Biochemist: The target is an acyl carrier protein from Streptomyces.

Its sequence is: MLVSYQTLAGYVSYHFGIEAETLRPDLTFEDLEMDSLALMELVVVIESETGIQIPDDAGEIGPHTTLAEAAAAVSRIAECAAR

The starting nanobody, numbered sequentially, is: EVQLLESGGGLVQAGDSLRLSCAASGRTPPLVLSGWFRQAPGKEREFVAAIVWVDGSTYYADSVKGRFTISRDNAKNTVYLQMNSLKPEDTAIYYCAASSLFDESTPSEPSGYNYWGQGTQVTVSS

A model of the two together, with the target as the first chain:
Amino acid sequence: MLVSYQTLAGYVSYHFGIEAETLRPDLTFEDLEMDSLALMELVVVIESETGIQIPDDAGEIGPHTTLAEAAAAVSRIAECAAR
Amino acid sequence: EVQLLESGGGLVQAGDSLRLSCAASGRTPPLVLSGWFRQAPGKEREFVAAIVWVDGSTYYADSVKGRFTISRDNAKNTVYLQMNSLKPEDTAIYYCAASSLFDESTPSEPSGYNYWGQGTQVTVSS
């Protein structure tokens, strides 16, 4: 299962009320002023909508991760789980 | 669970216009892709148009390009299909569809959509 940038950006815009036109693939979660609680909430949204189980220690999704990198990381996690 | 409700269908004459609406209600997931499909009697469901919510990118079947326009209203969770210059060949049940996932390779495939409306009839007479 692929989780596209557009999917992830859509979740961020929907859940946090961030205007879609301000989102770009190269922005980090820190650029969006998302703290650790916001990141945990985003992971919950991703798990709920996709069924993917993201490990608690997935260091690939952090403040310095870009939206594009996060989408790629979730997609890789989904591929590993499907094996 | 999300519910998709189409409206705006009806009987019109060739050359007329119709505007279809699709409203999402209920426990609405973050919908990232919305589209329209149609099915004429005895035919398979055919892709018409799709729109990506976050960036407004649109996709159209060749048979409707230049005549149909898909649009969205983020505030109302509503997707529209403006159908101009209608032909008898456009006669079909039109289905609204949506997904909380978007894979760029499949906006025209029914399998890329996990929520479907019940459909609205559009009949174009000559």
């Amino acid at each position: 299962m692929l989780v596209s940038y557009q999917t992830l950006a859509g979740y961020v815009s929907y859940h946090f009320g961030i205007e879609a036109e301000t989102l770009r693939p190269d922005l980090t979660f820190e650029d969006l002023e998302m703290d650790s609680l916001a990141l945990m909430e985003l992971v919950v949204v991703i798990e709920s909508e996709t069924g993917i189980q993201i490990p608690d220690d997935a260091g690939e999704i952090g403040p310095h991760t870009t939206l594009a990198e996060a989408a790629a990381a979730v997609s890789r996690i989904a591929e590993c789980a499907a094996r | 669970e999300v519910q998709l409700l189409e409206s705006g269908g009806g009987l019109v004459q060739a050359g007329d216009s119709l505007r279809l609406s699709c409203a999402a209600s209920g426990r609405t997931p973050p919908l990232v892709l919305s589209g329209w499909f149609r099915q004429a009697p005895g035919k398979e469901r055919e892709f018409v148009a799709a729109i990506v919510w976050v960036d407004g990118s649109t996709y159209y079947a060749d048979s409707v390009k230049g005549r149909f326009t898909i649009s969205r209203d983020n505030a109302k969770n509503t997707v529209y299909l403006q159908m101009n210059s209608l032909k008898p060949e456009d006669t079909a049940i039109y289905y609204c569809a949506a997904s909380s996932l978007f894979d760029e390779s499949t906006p025209s495939e029914p399998s890329g959509y996990n929520y479907w409306g019940q459909g609205t009839q559009v009949t174009v007479s000559s």

All structures and binding outcomes here are computed predictions, not measurements.

How would you classify the nanobody mutations P30E and V54E: enhancing, neutral or detrimental?

Structural biologist: Strongly detrimental to predicted affinity. In the parent sequence, P30 in CDR1 rests against target Y11, Y14 and E49, and V54 in CDR2 against target Q6, A9, G10 and A20. The variant cannot be placed reliably. Glutamate may repel target E49 or suit the alanine patch poorly.

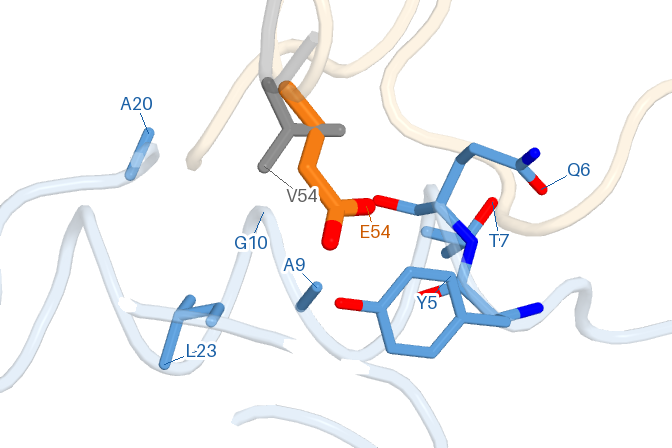
V54E overlaid on the parent's pose near target Q6, A9, G10 and A20, with the old side chain gray, the new orange and target residues blue. In every panel, a dashed line is a polar contact in that particular model; the text goes by what most predictions agree on, which may be fewer bonds.

Biochemist: How does V52I with S100A fare against the parent sequence?

Structural biologist: About equally in the prediction, so the parent stays. Binder I52 touches target Q6 as valine does. Position 100 in CDR3 keeps its backbone hydrogen bond to target Y11, which needs no serine hydroxyl.

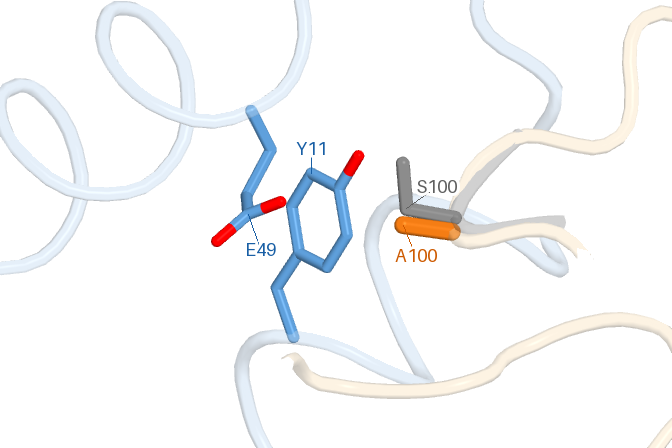
S100A beside target Y11 and E49.

Biochemist: Do P30N and F102K weaken or strengthen the grip?

Structural biologist: They greatly weaken the modelled grip, leaving no dependable pose. The parent's F102 lies against target Q6 and makes backbone hydrogen bonds to target S4 and T7. Both mutations replace nonpolar rings at the interface with polar side chains, and either could be responsible.

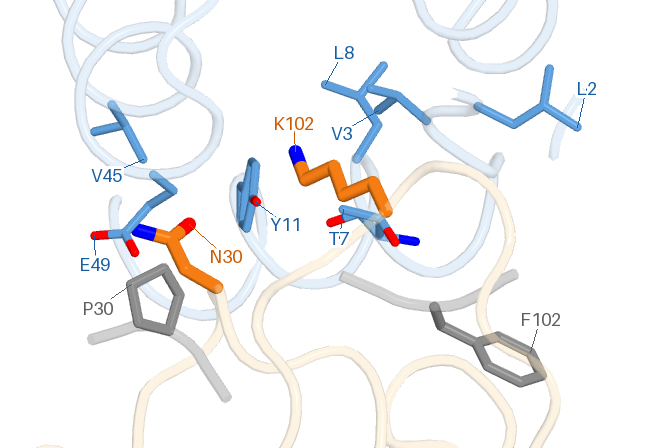
P30N and F102K overlaid on the parent's pose, near target T7, Y11 and E49.

Biochemist: Is the variant with P29S and L31I going to bind worse?

Structural biologist: No, it is predicted to bind better, and it becomes the parent sequence. Binder P29 only grazes target Y14 and E49, whereas S29 hydrogen-bonds to that glutamate. Position 31 has no consistent contact before or after. Serine can donate a hydrogen bond where proline cannot, a plausible source of the gain, though L31I may contribute.

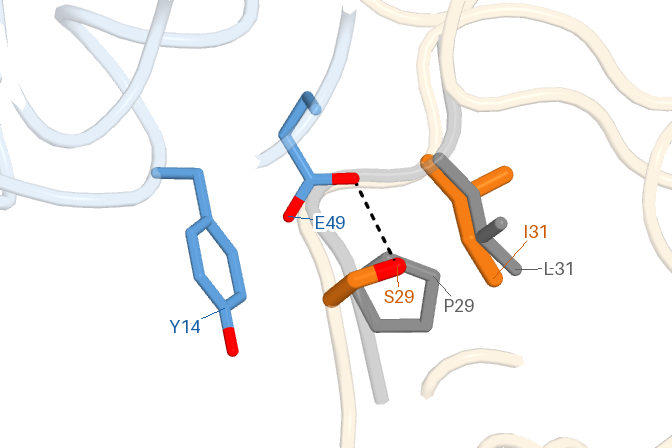
P29S and L31I with target Y14 and E49.

Biochemist: I only have budget for variants that improve binding. Does T106Y with P107A qualify?

Structural biologist: It qualifies; predicted binding goes up, and both mutations join the parent sequence. Neither CDR3 position holds a contact before or after, and binder L101 loses its contact with target M1, so the contacts don't explain the gain. A change in loop shape is one possibility.

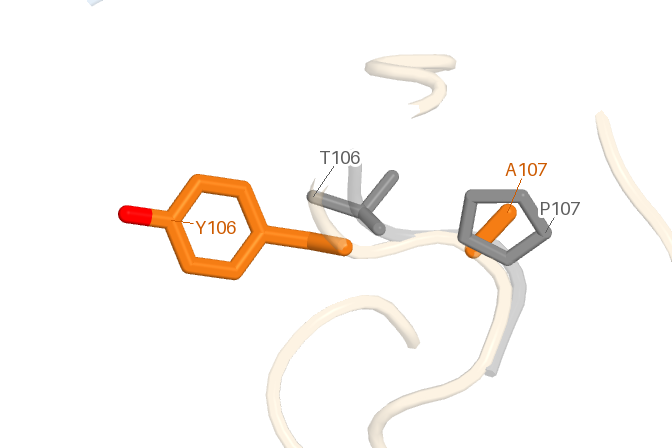
T106Y and P107A, with no target residue close enough to draw.

Biochemist: Is V54Y with S100K enhancing, neutral or detrimental?

Structural biologist: Highly detrimental, by prediction, with no convincing placement. In the current parent, V54 fits against target Q6, A9 and A20, and S100 hydrogen-bonds to target E49 as well as Y11. Both replacements are much larger, so crowding could outweigh any attraction between lysine and glutamate.

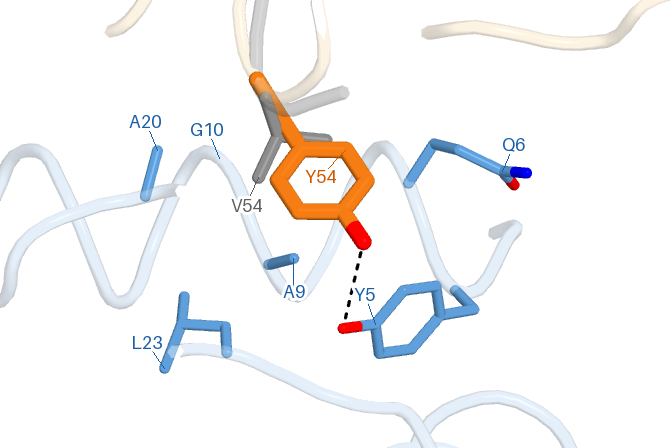
V54Y near target Q6, A9, G10 and A20.

Biochemist: How does R27I with S100A compare with the parent?

Structural biologist: It is expected to fare about equally and is not kept. Either residue at binder position 27 merely brushes target Y14. Binder A100 keeps the backbone bond to target Y11 but loses the bond to E49, while binder L101 regains target M1. The serine hydroxyl looks dispensable.

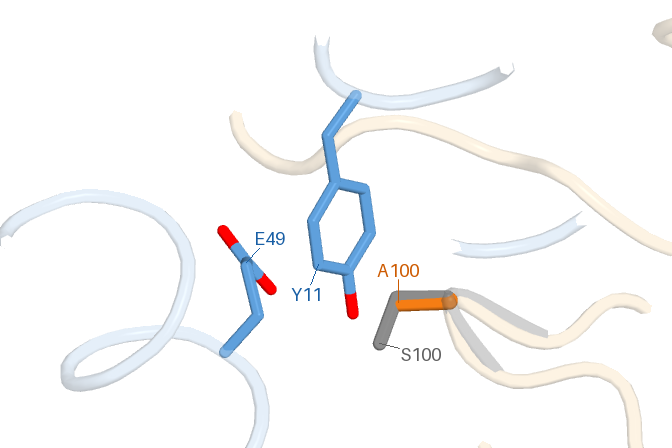
S100A with target Y11 and E49.

Biochemist: Do S105A and A107P loosen or tighten the hold?

Structural biologist: They loosen the predicted hold. Neither position engages the target steadily in either version, and the decline comes despite new packing of binder R27 on target Y14 and binder L101 on target M1. Restoring proline may constrain CDR3 unfavorably, but this pair alone cannot show that.

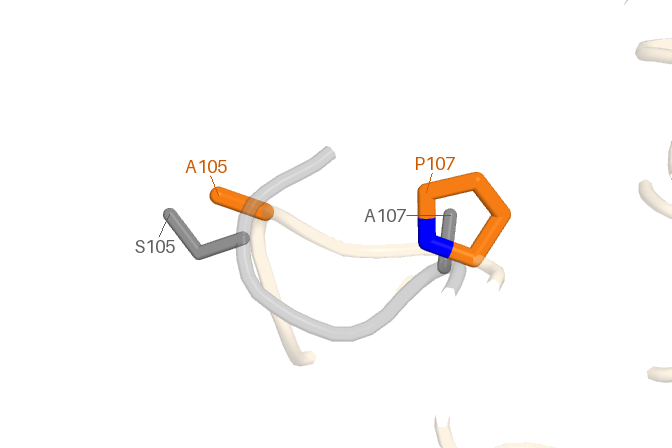
S105A and A107P, with no target residue within drawing range.

Biochemist: Will P30R with V32I bind worse?

Structural biologist: Yes, far worse in the model, and no trustworthy pose emerges. The parent's P30 and V32 both lean on target Y11, with V32 also meeting target T7 and G10. A long arginine, or even isoleucine's extra carbon, may not fit against that helix.

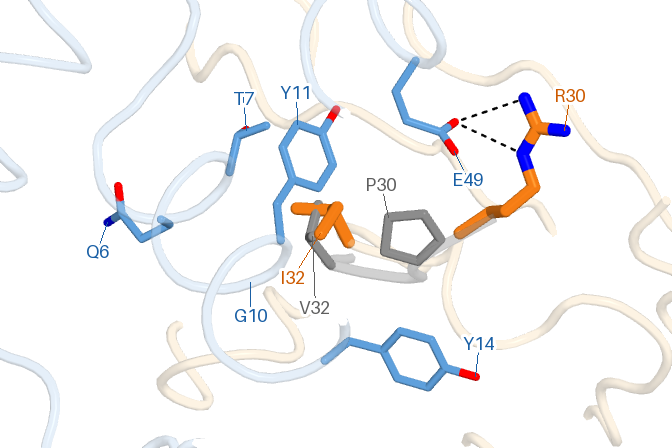
P30R and V32I near target T7, G10, Y11, Y14 and E49.

Biochemist: Does D55N with F102L earn a place in my budget?

Structural biologist: It doesn't; computed binding drops sharply. Binder N55 skims target Q6 just as aspartate does, and binder L102 retains the backbone bonds to target S4 and T7 and the packing on Q6. These contacts leave the loss unexplained, although the missing aromatic ring or negative charge might matter.

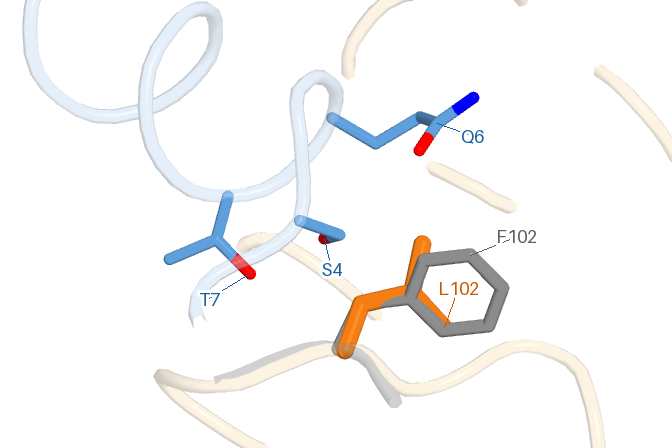
F102L beside target S4, Q6 and T7.

Biochemist: How would you classify V32L with L101H?

Structural biologist: Very detrimental to expected affinity, with no clear docking position. The parent's V32 sits on target T7, G10 and Y11, while its L101 lightly touches target T7, Y11 and T50. Leucine may overfill the valine's space, or the more polar histidine may unsettle CDR3.

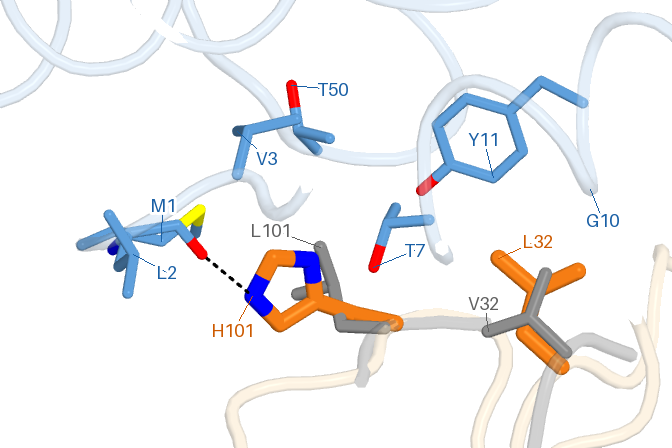
V32L and L101H near target T7, G10, Y11 and T50.

Biochemist: How does V54S with D55W fare?

Structural biologist: Much worse, as modelled, and its placement is uncertain. Serine offers less nonpolar surface than binder V54 for target Q6, A9 and A20. Tryptophan adds bulk where binder D55 hardly reaches target Q6. Either could disturb CDR2's fit.

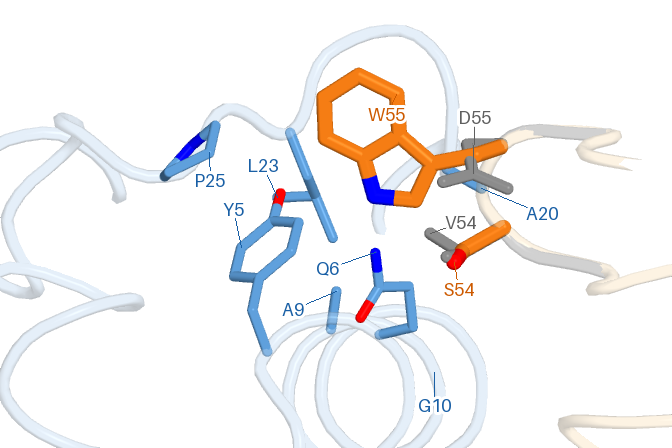
V54S and D55W near target Q6, A9 and A20.

Biochemist: Do P30I and S100P weaken or strengthen the grip?

Structural biologist: They severely weaken the predicted grip. Binder I30 keeps target E49 but loses Y11 and Y14. Binder P100 retains the backbone bond to target Y11, but only packs against E49, which also loses its hydrogen bond from binder S29. Other contacts shift, and a new salt bridge from binder R27 to target E49 does not rescue the variant. Lost tyrosine packing is a plausible contributor.

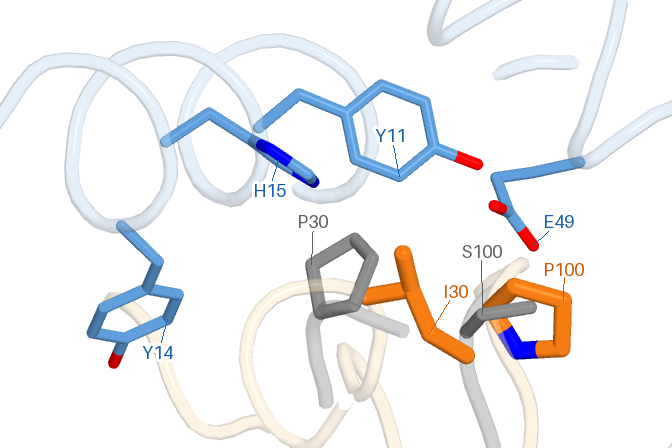
P30I and S100P with target Y11, Y14, H15 and E49.

Biochemist: Is S29N with F102H going to bind worse?

Structural biologist: Yes, the prediction is far worse, without a reliable pose. Asparagine may not reproduce binder S29's hydrogen-bond geometry with target E49. Histidine is aromatic, but smaller and more polar than binder F102, and may sit less well by target S4, Q6 and T7.

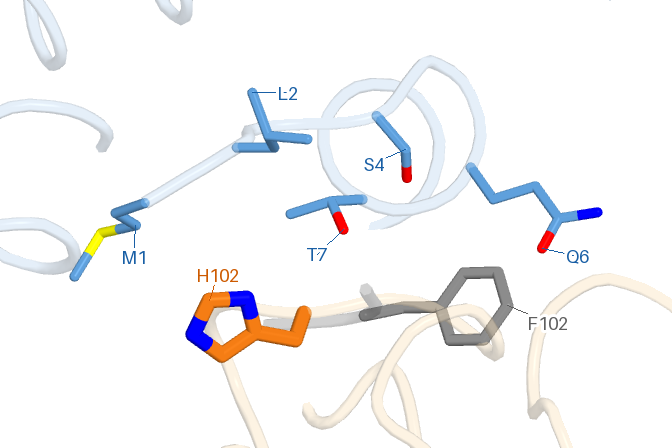
F102H near target S4, Q6 and T7.

Biochemist: Does T28I with P30I qualify as an improvement?

Structural biologist: It doesn't; modelled binding goes down. Binder position 28 loses its faint touch on target Y14, and I30 again keeps only target E49. Binder S29 switches its hydrogen bond from target E49 to H15, and binder V54 leaves target A20. New bonds from binder R27 to target E49 and binder W53 to target Y14 apparently fail to compensate.

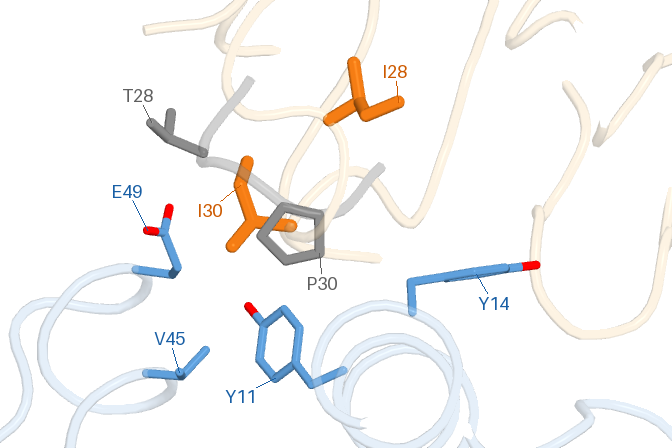
T28I and P30I near target Y11, Y14 and E49.

Biochemist: Enhancing, neutral or detrimental: S29Y with D103K?

Structural biologist: Heavily detrimental in the prediction, which finds no secure pose. The parent's S29 bonds to target E49, and its D103 rests on target L2. Tyrosine may be too bulky to place its hydroxyl as serine does, while lysine reverses a charge in CDR3. Their effects cannot be separated.

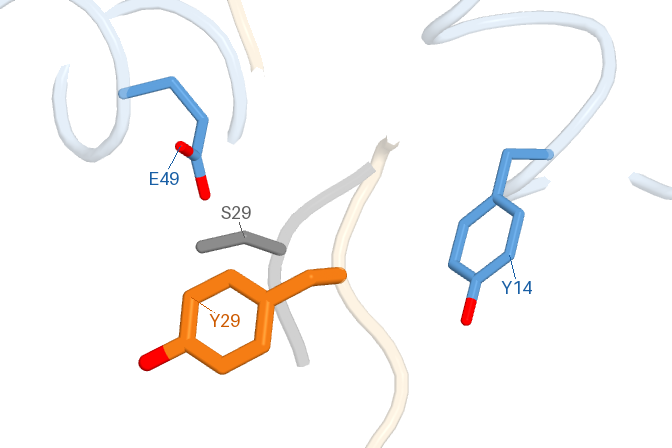
S29Y beside target Y14 and E49.

Biochemist: How does S105A with A107H fare against the parent sequence?

Structural biologist: About equally, as computed, so the parent stays. Neither position makes a lasting contact before or after, though binder R27 gains packing and a backbone bond with target Y14. This variant differs from the poorer S105A and A107P variant only at 107, pointing to proline as the liability there.

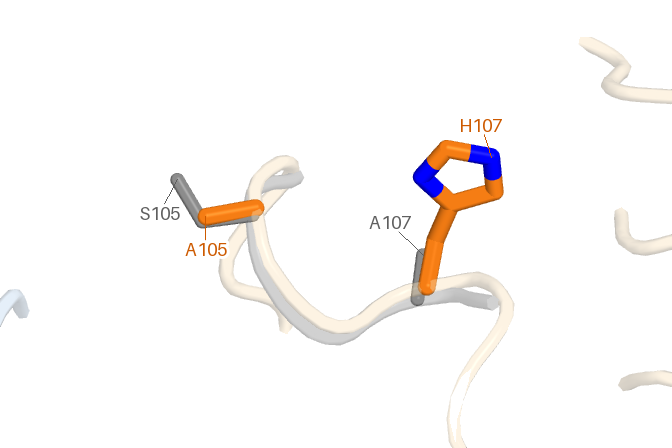
S105A and A107H, with no target residue near enough to show.

Biochemist: Which design is best overall?

Structural biologist: The one carrying P29S, L31I, T106Y and P107A. It is predicted to bind far better than the start, with moderate confidence in its interface.

Its sequence is: EVQLLESGGGLVQAGDSLRLSCAASGRTSPIVLSGWFRQAPGKEREFVAAIVWVDGSTYYADSVKGRFTISRDNAKNTVYLQMNSLKPEDTAIYYCAASSLFDESYASEPSGYNYWGQGTQVTVSS

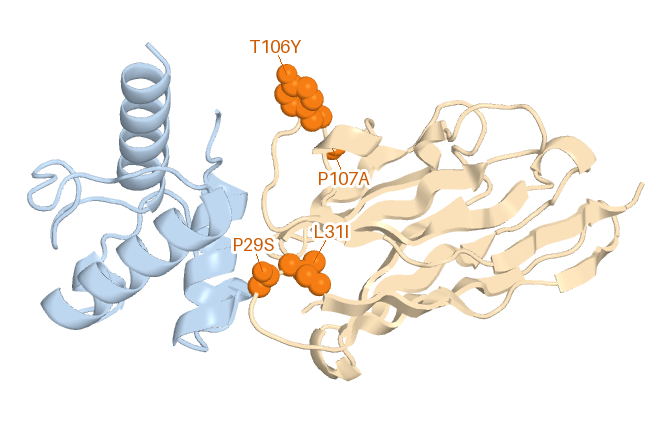
The whole final complex, with the target pale blue, the binder pale orange and the side chains changed from the start as orange spheres.

Biochemist: What does this target want from a binder?

Structural biologist: The predictions favor compact nonpolar residues against its helices: binder P30 on target Y11, Y14 and E49, binder V32 on target T7, G10 and Y11, and binder V54 on target Q6, A9 and A20. They also favor a small hydrogen-bond donor, binder S29, facing target E49, and phenylalanine at binder 102, packing on target Q6 with backbone bonds to S4 and T7. Binder D103 adds a contact with target L2.

On the binder, position 52 tolerates valine or isoleucine, and position 100 serine or alanine. The predictions discourage proline at 107, away from the target, and variants that replace P30 or F102, enlarge 29, 32 or 100, or make 54 polar or bulky. Because the mutations come in pairs, these single-position preferences remain inferences.